Biochemist: A lone histidine sits in the mostly helical patch where a nanobody meets our target, the ribonuclease P protein component from the Terrabacteria group.

The target sequence is: MLSRPQDFAALQEHGAMRSHPLLAARTRRTDLETTRFGLATGRVLGSAVVRNRVRRRLREALRVMAPSFQPGWDVLIIARPAIVAADHEAVVTALGRLLGRAGVLGGREA

The starting nanobody is: QVQLVESGGGLVQVGGSLRLSCVVSGSISRLLFIGWYRQAPGKRREMVADIFGGDVKVYAGSVKGRFTISRDNAKKTSYLQMNNVKPEDTGVYYCRLKSGSIYWGQGTQVTVSS

Predicted starting complex, target first:
């Protein structure tokens, strides 16, 4: 997971932005052999309990998708309020579509 | 109990086609995270094709444009259509389902001959 302030700053300044009603993603190529994720779950989502639940759901979805990630990406996932009411399938589909368009997942078909 | 059974493997000539099936039984309502992986002798198991959620399909670069993954939730079955096969496609093909736990099938052998 992304944790350093300079990595977040580079991602926000130079990362490409893609949006979905449930979440958005900023992506940036790196020269690392791994792909790193940060999660932004702001106060607009609700209480700390709600925010922690959203973070947990996103981490689980990313863990399941991990065998399909291309190396060399930094990714910031930004949760939007609609995600709170979304079921698991909708969240995974949104992630897959955004990461597929960005090239973080392998080849994508509609 | 969740059980995955692959079928459709066998001998196929270079340039030929083969269709693999993975039937899922047990208390599973949908095949939300289902995919195909393969292992050649002396190599690690690698992702071949995956489906994430609704209709997001992902392929390894080595098979893109040649293989197609699909899913039929009503039949609890995933398919891997293998077209224009190459010798490097030889290996044991496994389906994988993530539904709470990760489940693997026993595998089906695909051998590509020249």
């Amino acid at each position: 997971m992304l944790s350093r302030p300079q990595d977040f700053a580079a991602l926000q300044e130079h990362g490409a932005m893609r949006s979905h009603p449930l979440l958005a993603a900023r992506t940036r190529r790196t020269d690392l052999e791994t792909t790193r994720f940060g999660l932004a779950t702001g106060r607009v989502l609700g209480s700390a309990v709600v925010r922690n639940r959203v973070r947990r759901r996103l981490r689980e979805a990313l863990r399941v998708m991990a065998p399909s990630f291309q190396p060399g990406w930094d990714v910031l996932i930004i949760a939007r309020p609609a995600i709170v009411a979304a079921d698991h399938e909708a969240v995974v589909t949104a992630l897959g579509r955004l990461l597929g368009r960005a090239g973080v997942l392998g080849g994508r078909e509609a | 109990q969740v059980q995955l059974v692959e079928s459709g493997g066998g001998l196929v000539q270079v340039g030929g086609s083969l269709r693999l099936s993975c039937v899922v039984s047990g208390s599973i309502s949908r095949l939300l995270f289902i995919g195909w992986y393969r292992q050649a002798p002396g190599k690690r198991r690698e992702m071949v094709a995956d489906i994430f959620g609704g209709d997001v399909k992902v392929y390894a670069g080595s098979v893109k444009g040649r293989f197609t993954i699909s899913r039929d939730n009503a039949k609890k079955t995933s398919y891997l259509q293998m077209n224009n096969v190459k010798p490097e496609d030889t290996g044991v093909y496994y389906c994988r389902l993530k539904s709470g736990s990760i489940y693997w099938g026993q595998g089906t052998q695909v051998t590509v001959s020249s």

Structural biologist: That histidine is the target's H88, numbering each chain sequentially, with no antibody scheme for the binder. Every structure and shift in binding here is a computational prediction, not an observation.

Biochemist: With the starting nanobody as the baseline, what does V58->T do? This CDR2 valine rests against the target's S68, L105 and G106.

Structural biologist: The design is predicted to bind worse. It has no reliable pose, so the new contacts are unknown. Threonine swaps a methyl for a hydroxyl, which may be unwelcome beside the target's leucine.

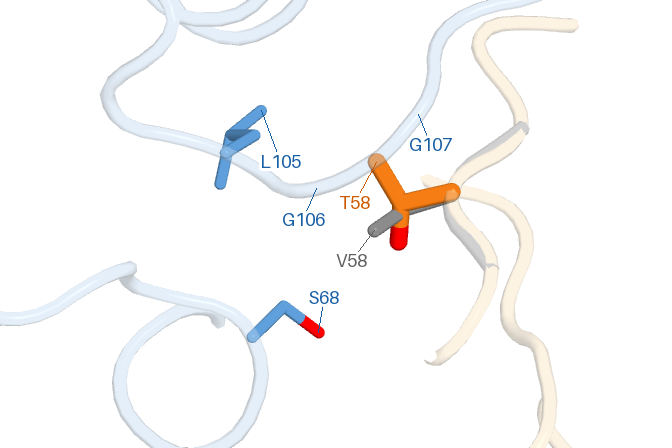
V58->T overlaid on the baseline pose, with the old side chain gray, the new one orange, and target S68, L105, G106 and G107 blue. The close-ups each come from a single predicted structure, whose polar contacts are dashed; the text counts only contacts that most of the models share.

Biochemist: In CDR1, L32 lies against the target's E89. What about L32->R?

Structural biologist: Predicted affinity falls. Arginine beside glutamate suggests a salt bridge, but the complex is too uncertain to show one or to explain the loss.

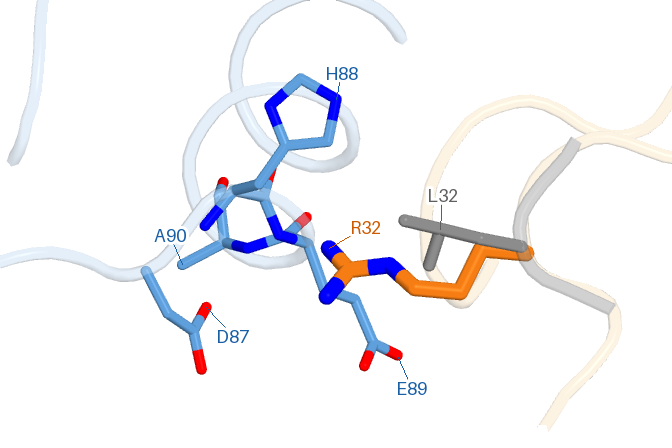
L32->R overlaid on the baseline pose, beside target D87, H88, E89 and A90.

Biochemist: And D50->V, in CDR2? The aspartate hydrogen-bonds to the target's S68.

Structural biologist: That is also predicted to bind worse, with no dependable placement. A branched, nonpolar side chain may be a poor neighbor for the serine hydroxyl.

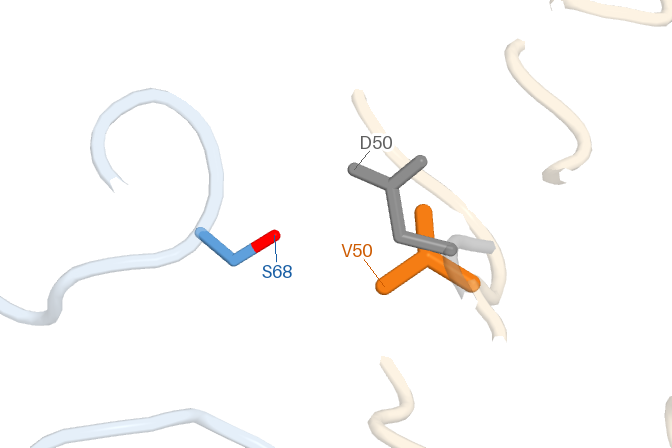
D50->V, shown with target S68.

Biochemist: Nearby, the binder's F52 leans on the target's M65 and S68. How does F52->N fare?

Structural biologist: Its predicted affinity drops, and the binding geometry is unresolved. Small, polar asparagine probably cannot replace the broad surface that a ring offers methionine.

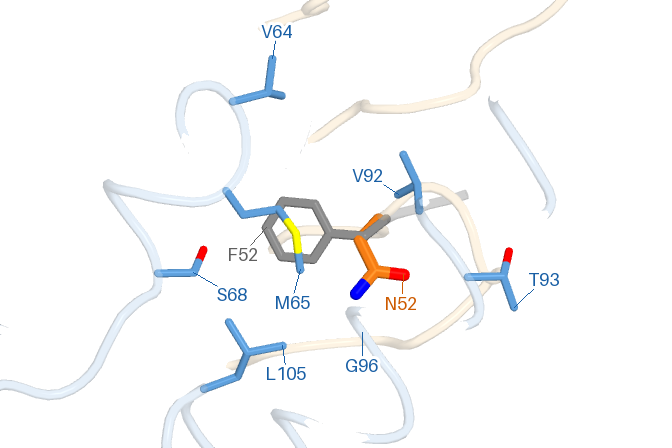
F52->N superimposed on the baseline pose, among target residues including V64, M65, S68 and V92.

Biochemist: What if V58->L replaces the valine that touches the target's S68, L105 and G106?

Structural biologist: The design is predicted to bind worse, so the starting sequence remains the baseline. No trustworthy pose emerges. Since both a polar lookalike and a larger hydrophobic residue lose ground, this spot may select for size as well as greasiness.

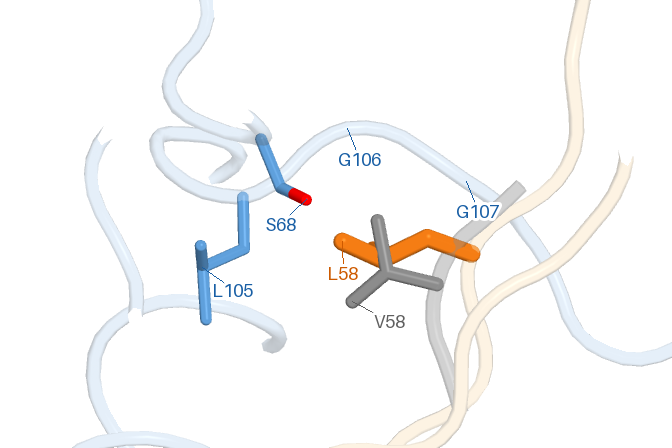
V58->L, with target S68, L105, G106 and G107.

Biochemist: In CDR3, K98 forms a salt bridge with the target's E60, touches its V64 and lies close to its R63. What comes of K98->Y?

Structural biologist: Predicted affinity rises sharply, and this becomes the baseline. Tyrosine hydrogen-bonds to E60 and lies against both E60 and V64. It likely relieves repulsion from the positive R63 while adding packing surface, which would more than repay the lost salt bridge.

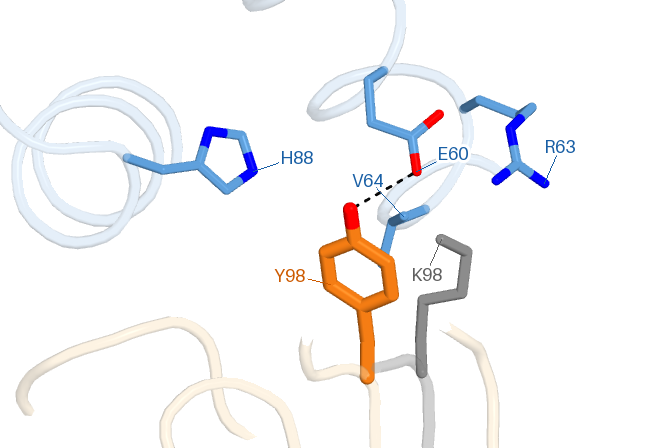
K98->Y, with target E60, R63, V64 and H88.

Biochemist: CDR1's R30 makes a salt bridge with the target's E89. What happens with R30->S?

Structural biologist: Predicted binding is about the same, and the baseline stays. Serine makes no lasting target contact, and the binder's Y98 loses its hydrogen bond to the target's E60. Neither interaction seems to contribute much.

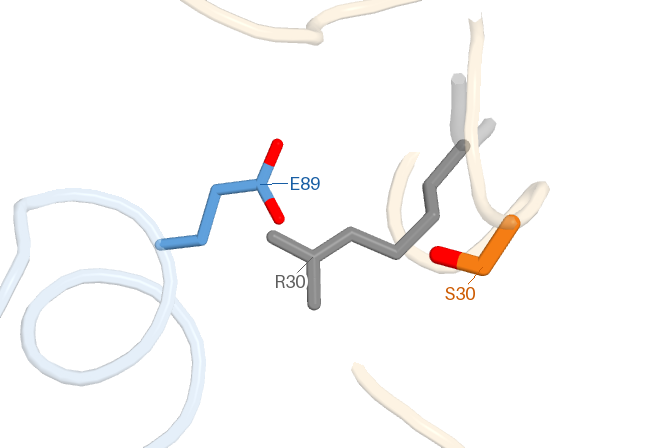
R30->S, shown with target E89.

Biochemist: G53 in CDR2 only grazes the target's T93. How about G53->L?

Structural biologist: It is predicted to bind worse. Leucine still only grazes T93, while the binder's F33 gains contact with the target's V64 and M65, and the binder's I102 with V64. Those contacts don't explain the loss; perhaps the loop needs glycine's flexibility here.

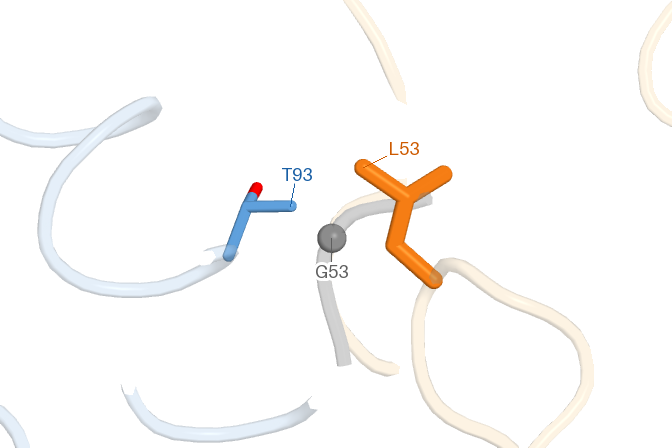
G53->L, shown with target T93.

Biochemist: The binder's R96, in CDR3, hydrogen-bonds to the backbone of the target's V64. What does R96->Y give?

Structural biologist: A large fall in predicted affinity, without a credible pose. Tyrosine can donate a hydrogen bond, but its rigid ring may not position the donor as flexible arginine does.

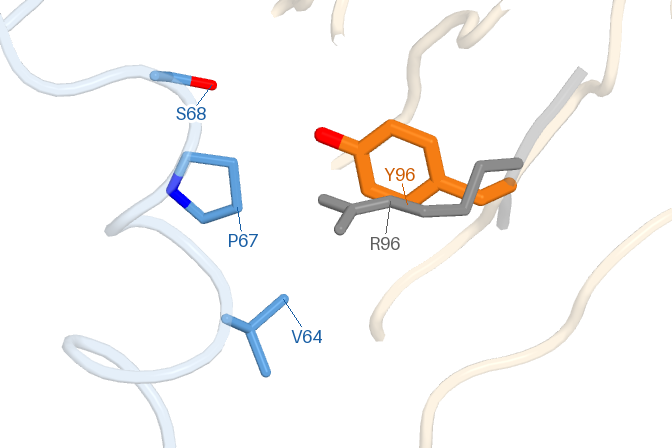
R96->Y, with target V64, P67 and S68.

Biochemist: And R96->S, at that same contact with the target's V64 backbone?

Structural biologist: This too is predicted to bind far worse, and its placement is uncertain. With both a bulky and a small replacement faring badly, I infer that arginine's reach and charged, hydrogen-bonding tip matter.

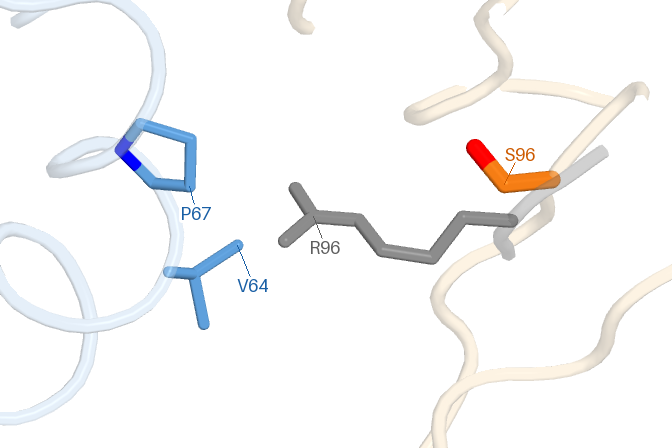
R96->S, with target V64 and P67.

Biochemist: I102 in CDR3 just brushes the target's R63. What follows from I102->E?

Structural biologist: Predicted affinity falls. Glutamate forms a salt bridge with R63, but the nanobody shifts: its F33 gains contact with the target's V64 and M65, while its V56 leaves the target's G96 and R97. The new charge pair may not repay that rearrangement.

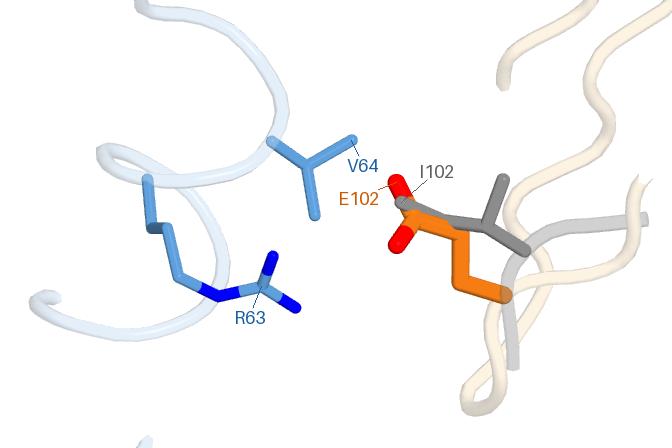
I102->E, with target R63 and V64.

Biochemist: Back at the binder's R30, paired with the target's E89, what does R30->N do?

Structural biologist: Predicted affinity is essentially level. Asparagine finds no stable partner, and the binder's D50 loses its hydrogen bond to the target's S68. That hints that the D50->V penalty involves more than this bond.

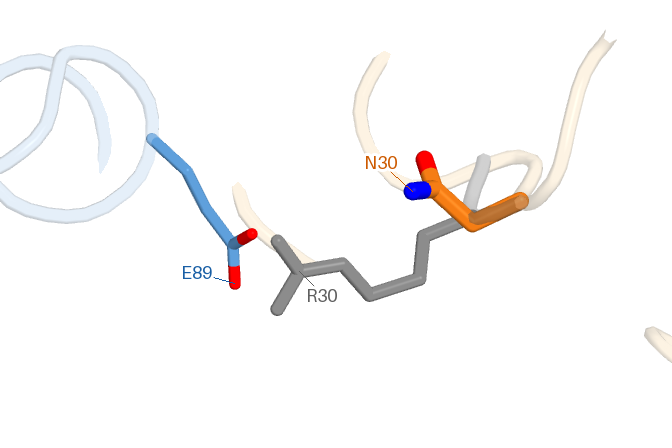
R30->N, shown with target E89.

Biochemist: And R30->K, which keeps the positive charge that pairs with the target's E89?

Structural biologist: Again predicted binding hardly moves, so arginine stays. Even lysine holds no steady contact, and the binder's V56 slips off the target's G96. The salt bridge is probably dispensable, as is common where water competes for the charges.

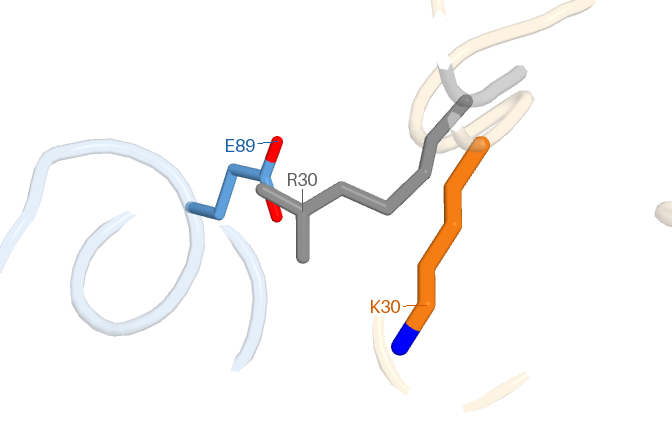
R30->K, shown with target E89.

Biochemist: In the baseline, CDR2's V56 sits against the target's G96 and R97. What about V56->A?

Structural biologist: It is predicted to bind about as well, and isn't carried forward. Alanine scarcely reaches G96. The binder's F33 picks up the target's T93, and its Y98 loses the hydrogen bond to the target's E60. Valine's packing appears either minor or easily compensated.

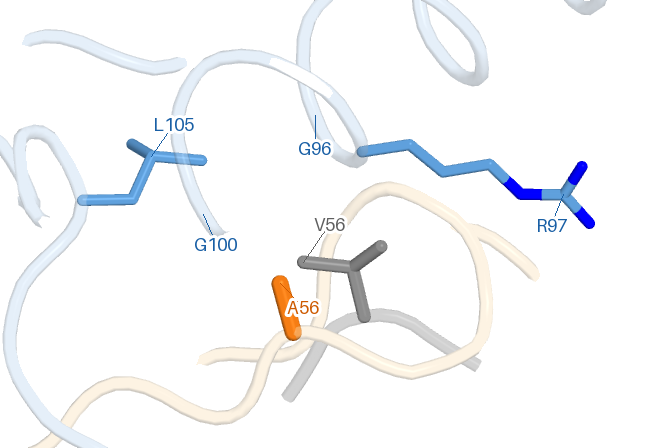
V56->A, with target G96, R97, G100 and L105.

Biochemist: CDR1's F33 contacts the target's V92 in the baseline. How does F33->D come out?

Structural biologist: Predicted affinity falls steeply, and no convincing complex emerges. Removing the ring and putting a charge against a hydrophobic surface are both likely to be costly.

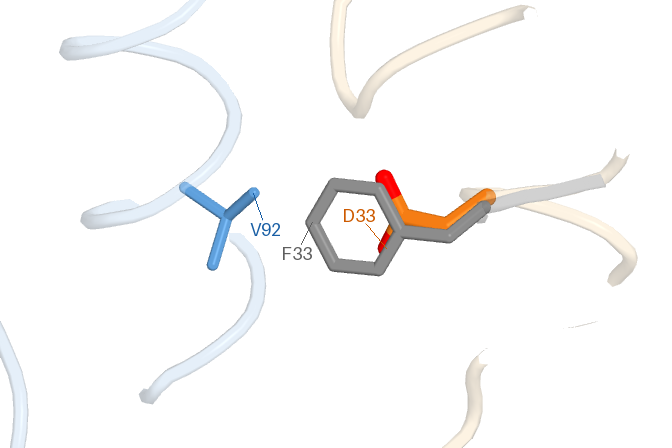
F33->D overlaid on the baseline pose, beside target V92.

Biochemist: G54 in CDR2 makes only glancing contact with the target's T93. What does G54->A do?

Structural biologist: The design is predicted to bind better and becomes the baseline. Alanine nestles against T93 and hydrogen-bonds to it through the backbone, while the binder's F33 gains the target's A61 and V64. The methyl may fill a small gap and steady the loop.

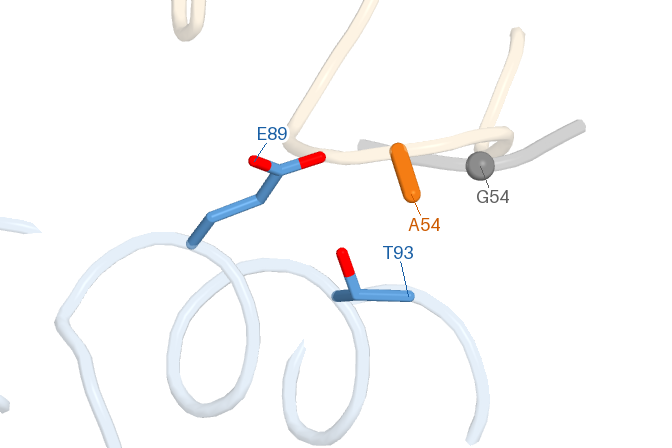
G54->A, with target E89 and T93.

Biochemist: The binder's F33 now touches the target's A61, V64, M65 and V92. What about F33->Y?

Structural biologist: Predicted affinity rises, making this the baseline. The ring keeps A61, V64 and V92, though not M65, and tyrosine hydrogen-bonds to the target's H88. The binder's Y98 also gains a hydrogen bond to the target's R63. Unlike aspartate, tyrosine seems to add a useful polar group while preserving most of the hydrophobic fit.

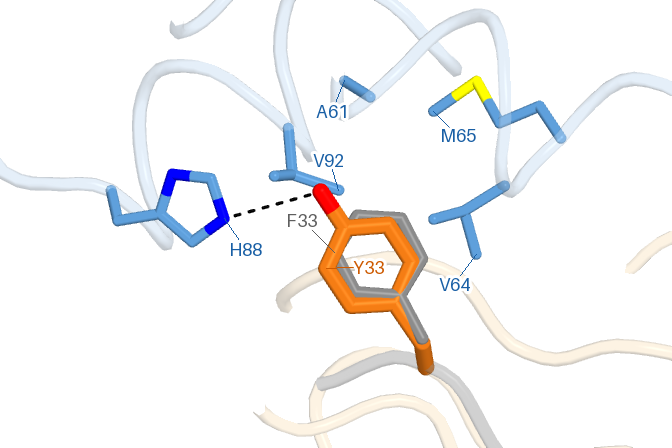
F33->Y, with target A61, V64, M65, H88 and V92.

Biochemist: D55 in CDR2 forms a salt bridge with the target's R97. What is the effect of D55->Q?

Structural biologist: It is predicted to bind worse. Glutamine has no persistent partner, the binder's V56 loses R97, and framework K64 loses the target's G107. This charge pair may help hold the neighboring contacts in place.

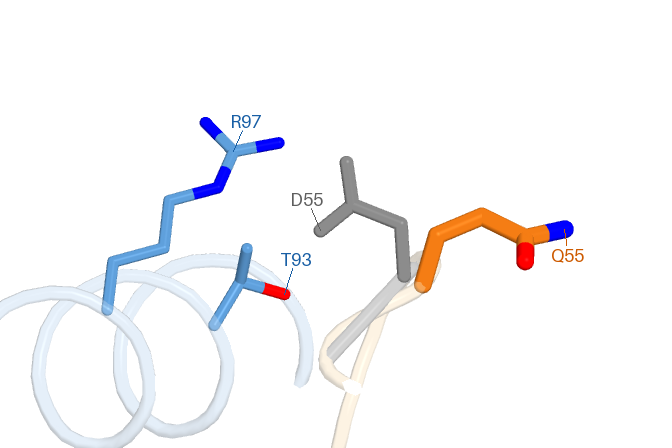
D55->Q, with target T93 and R97.

Biochemist: The binder's Y98 hydrogen-bonds to the target's E60 and R63, and rests on its E60 and V64. What happens with Y98->N?

Structural biologist: Predicted affinity drops a long way. Asparagine retains only the V64 contact. The binder's Y33 also loses the target's A61, and framework Y37 and M47 lose the target's P67. Asparagine is neutral too, so tyrosine's advantage over lysine probably depends on its ring and reach, beyond simply removing a charge.

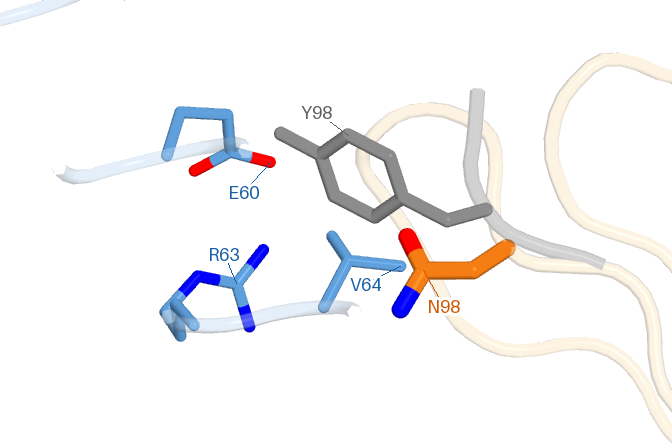
Y98->N, with target E60, R63 and V64.

Biochemist: Which design is best overall?

Structural biologist: The one carrying F33->Y/G54->A/K98->Y, which is predicted to bind far better than the start and has a confidently modelled interface.

Its sequence is: QVQLVESGGGLVQVGGSLRLSCVVSGSISRLLYIGWYRQAPGKRREMVADIFGADVKVYAGSVKGRFTISRDNAKKTSYLQMNNVKPEDTGVYYCRLYSGSIYWGQGTQVTVSS

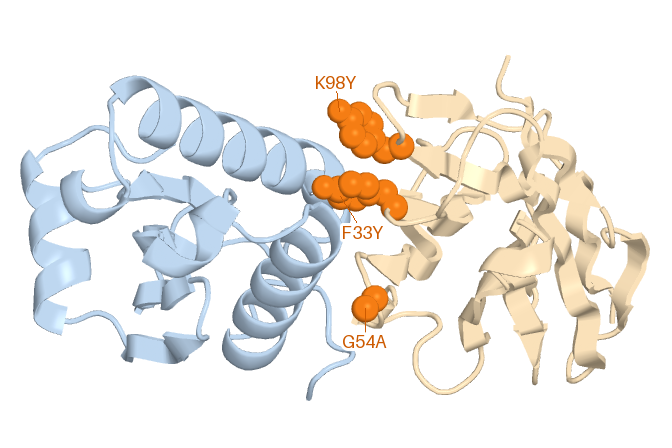
The whole final complex, with the target pale blue, the binder pale orange and the side chains that differ from the start as orange spheres.

Biochemist: So what does this target want from a binder?

Structural biologist: The predictions favor aromatic rings over the target's hydrophobic patch of A61, V64, M65 and V92. Tyrosines suit binder positions 33 and 98, where they also reach the target's polar H88, E60 and R63, and phenylalanine suits position 52. Arginine is strongly favored at binder position 96, where it reaches the target's backbone.

In CDR2, the predicted preferences are aspartate at 50 and 55, glycine at 53, alanine at 54 and valine at 58. Binder position 30 tolerates several polar residues, and 56 accepts alanine.

The predictions argue against trading the rings for small polar side chains, replacing the binder's R96, or putting leucine at its positions 53 or 58. They also favor judging charge pairs individually: the binder's D55 appears worth keeping and its R30 optional, while arginine at 32 or glutamate at 102 lowers predicted affinity despite an opposite charge nearby on the target.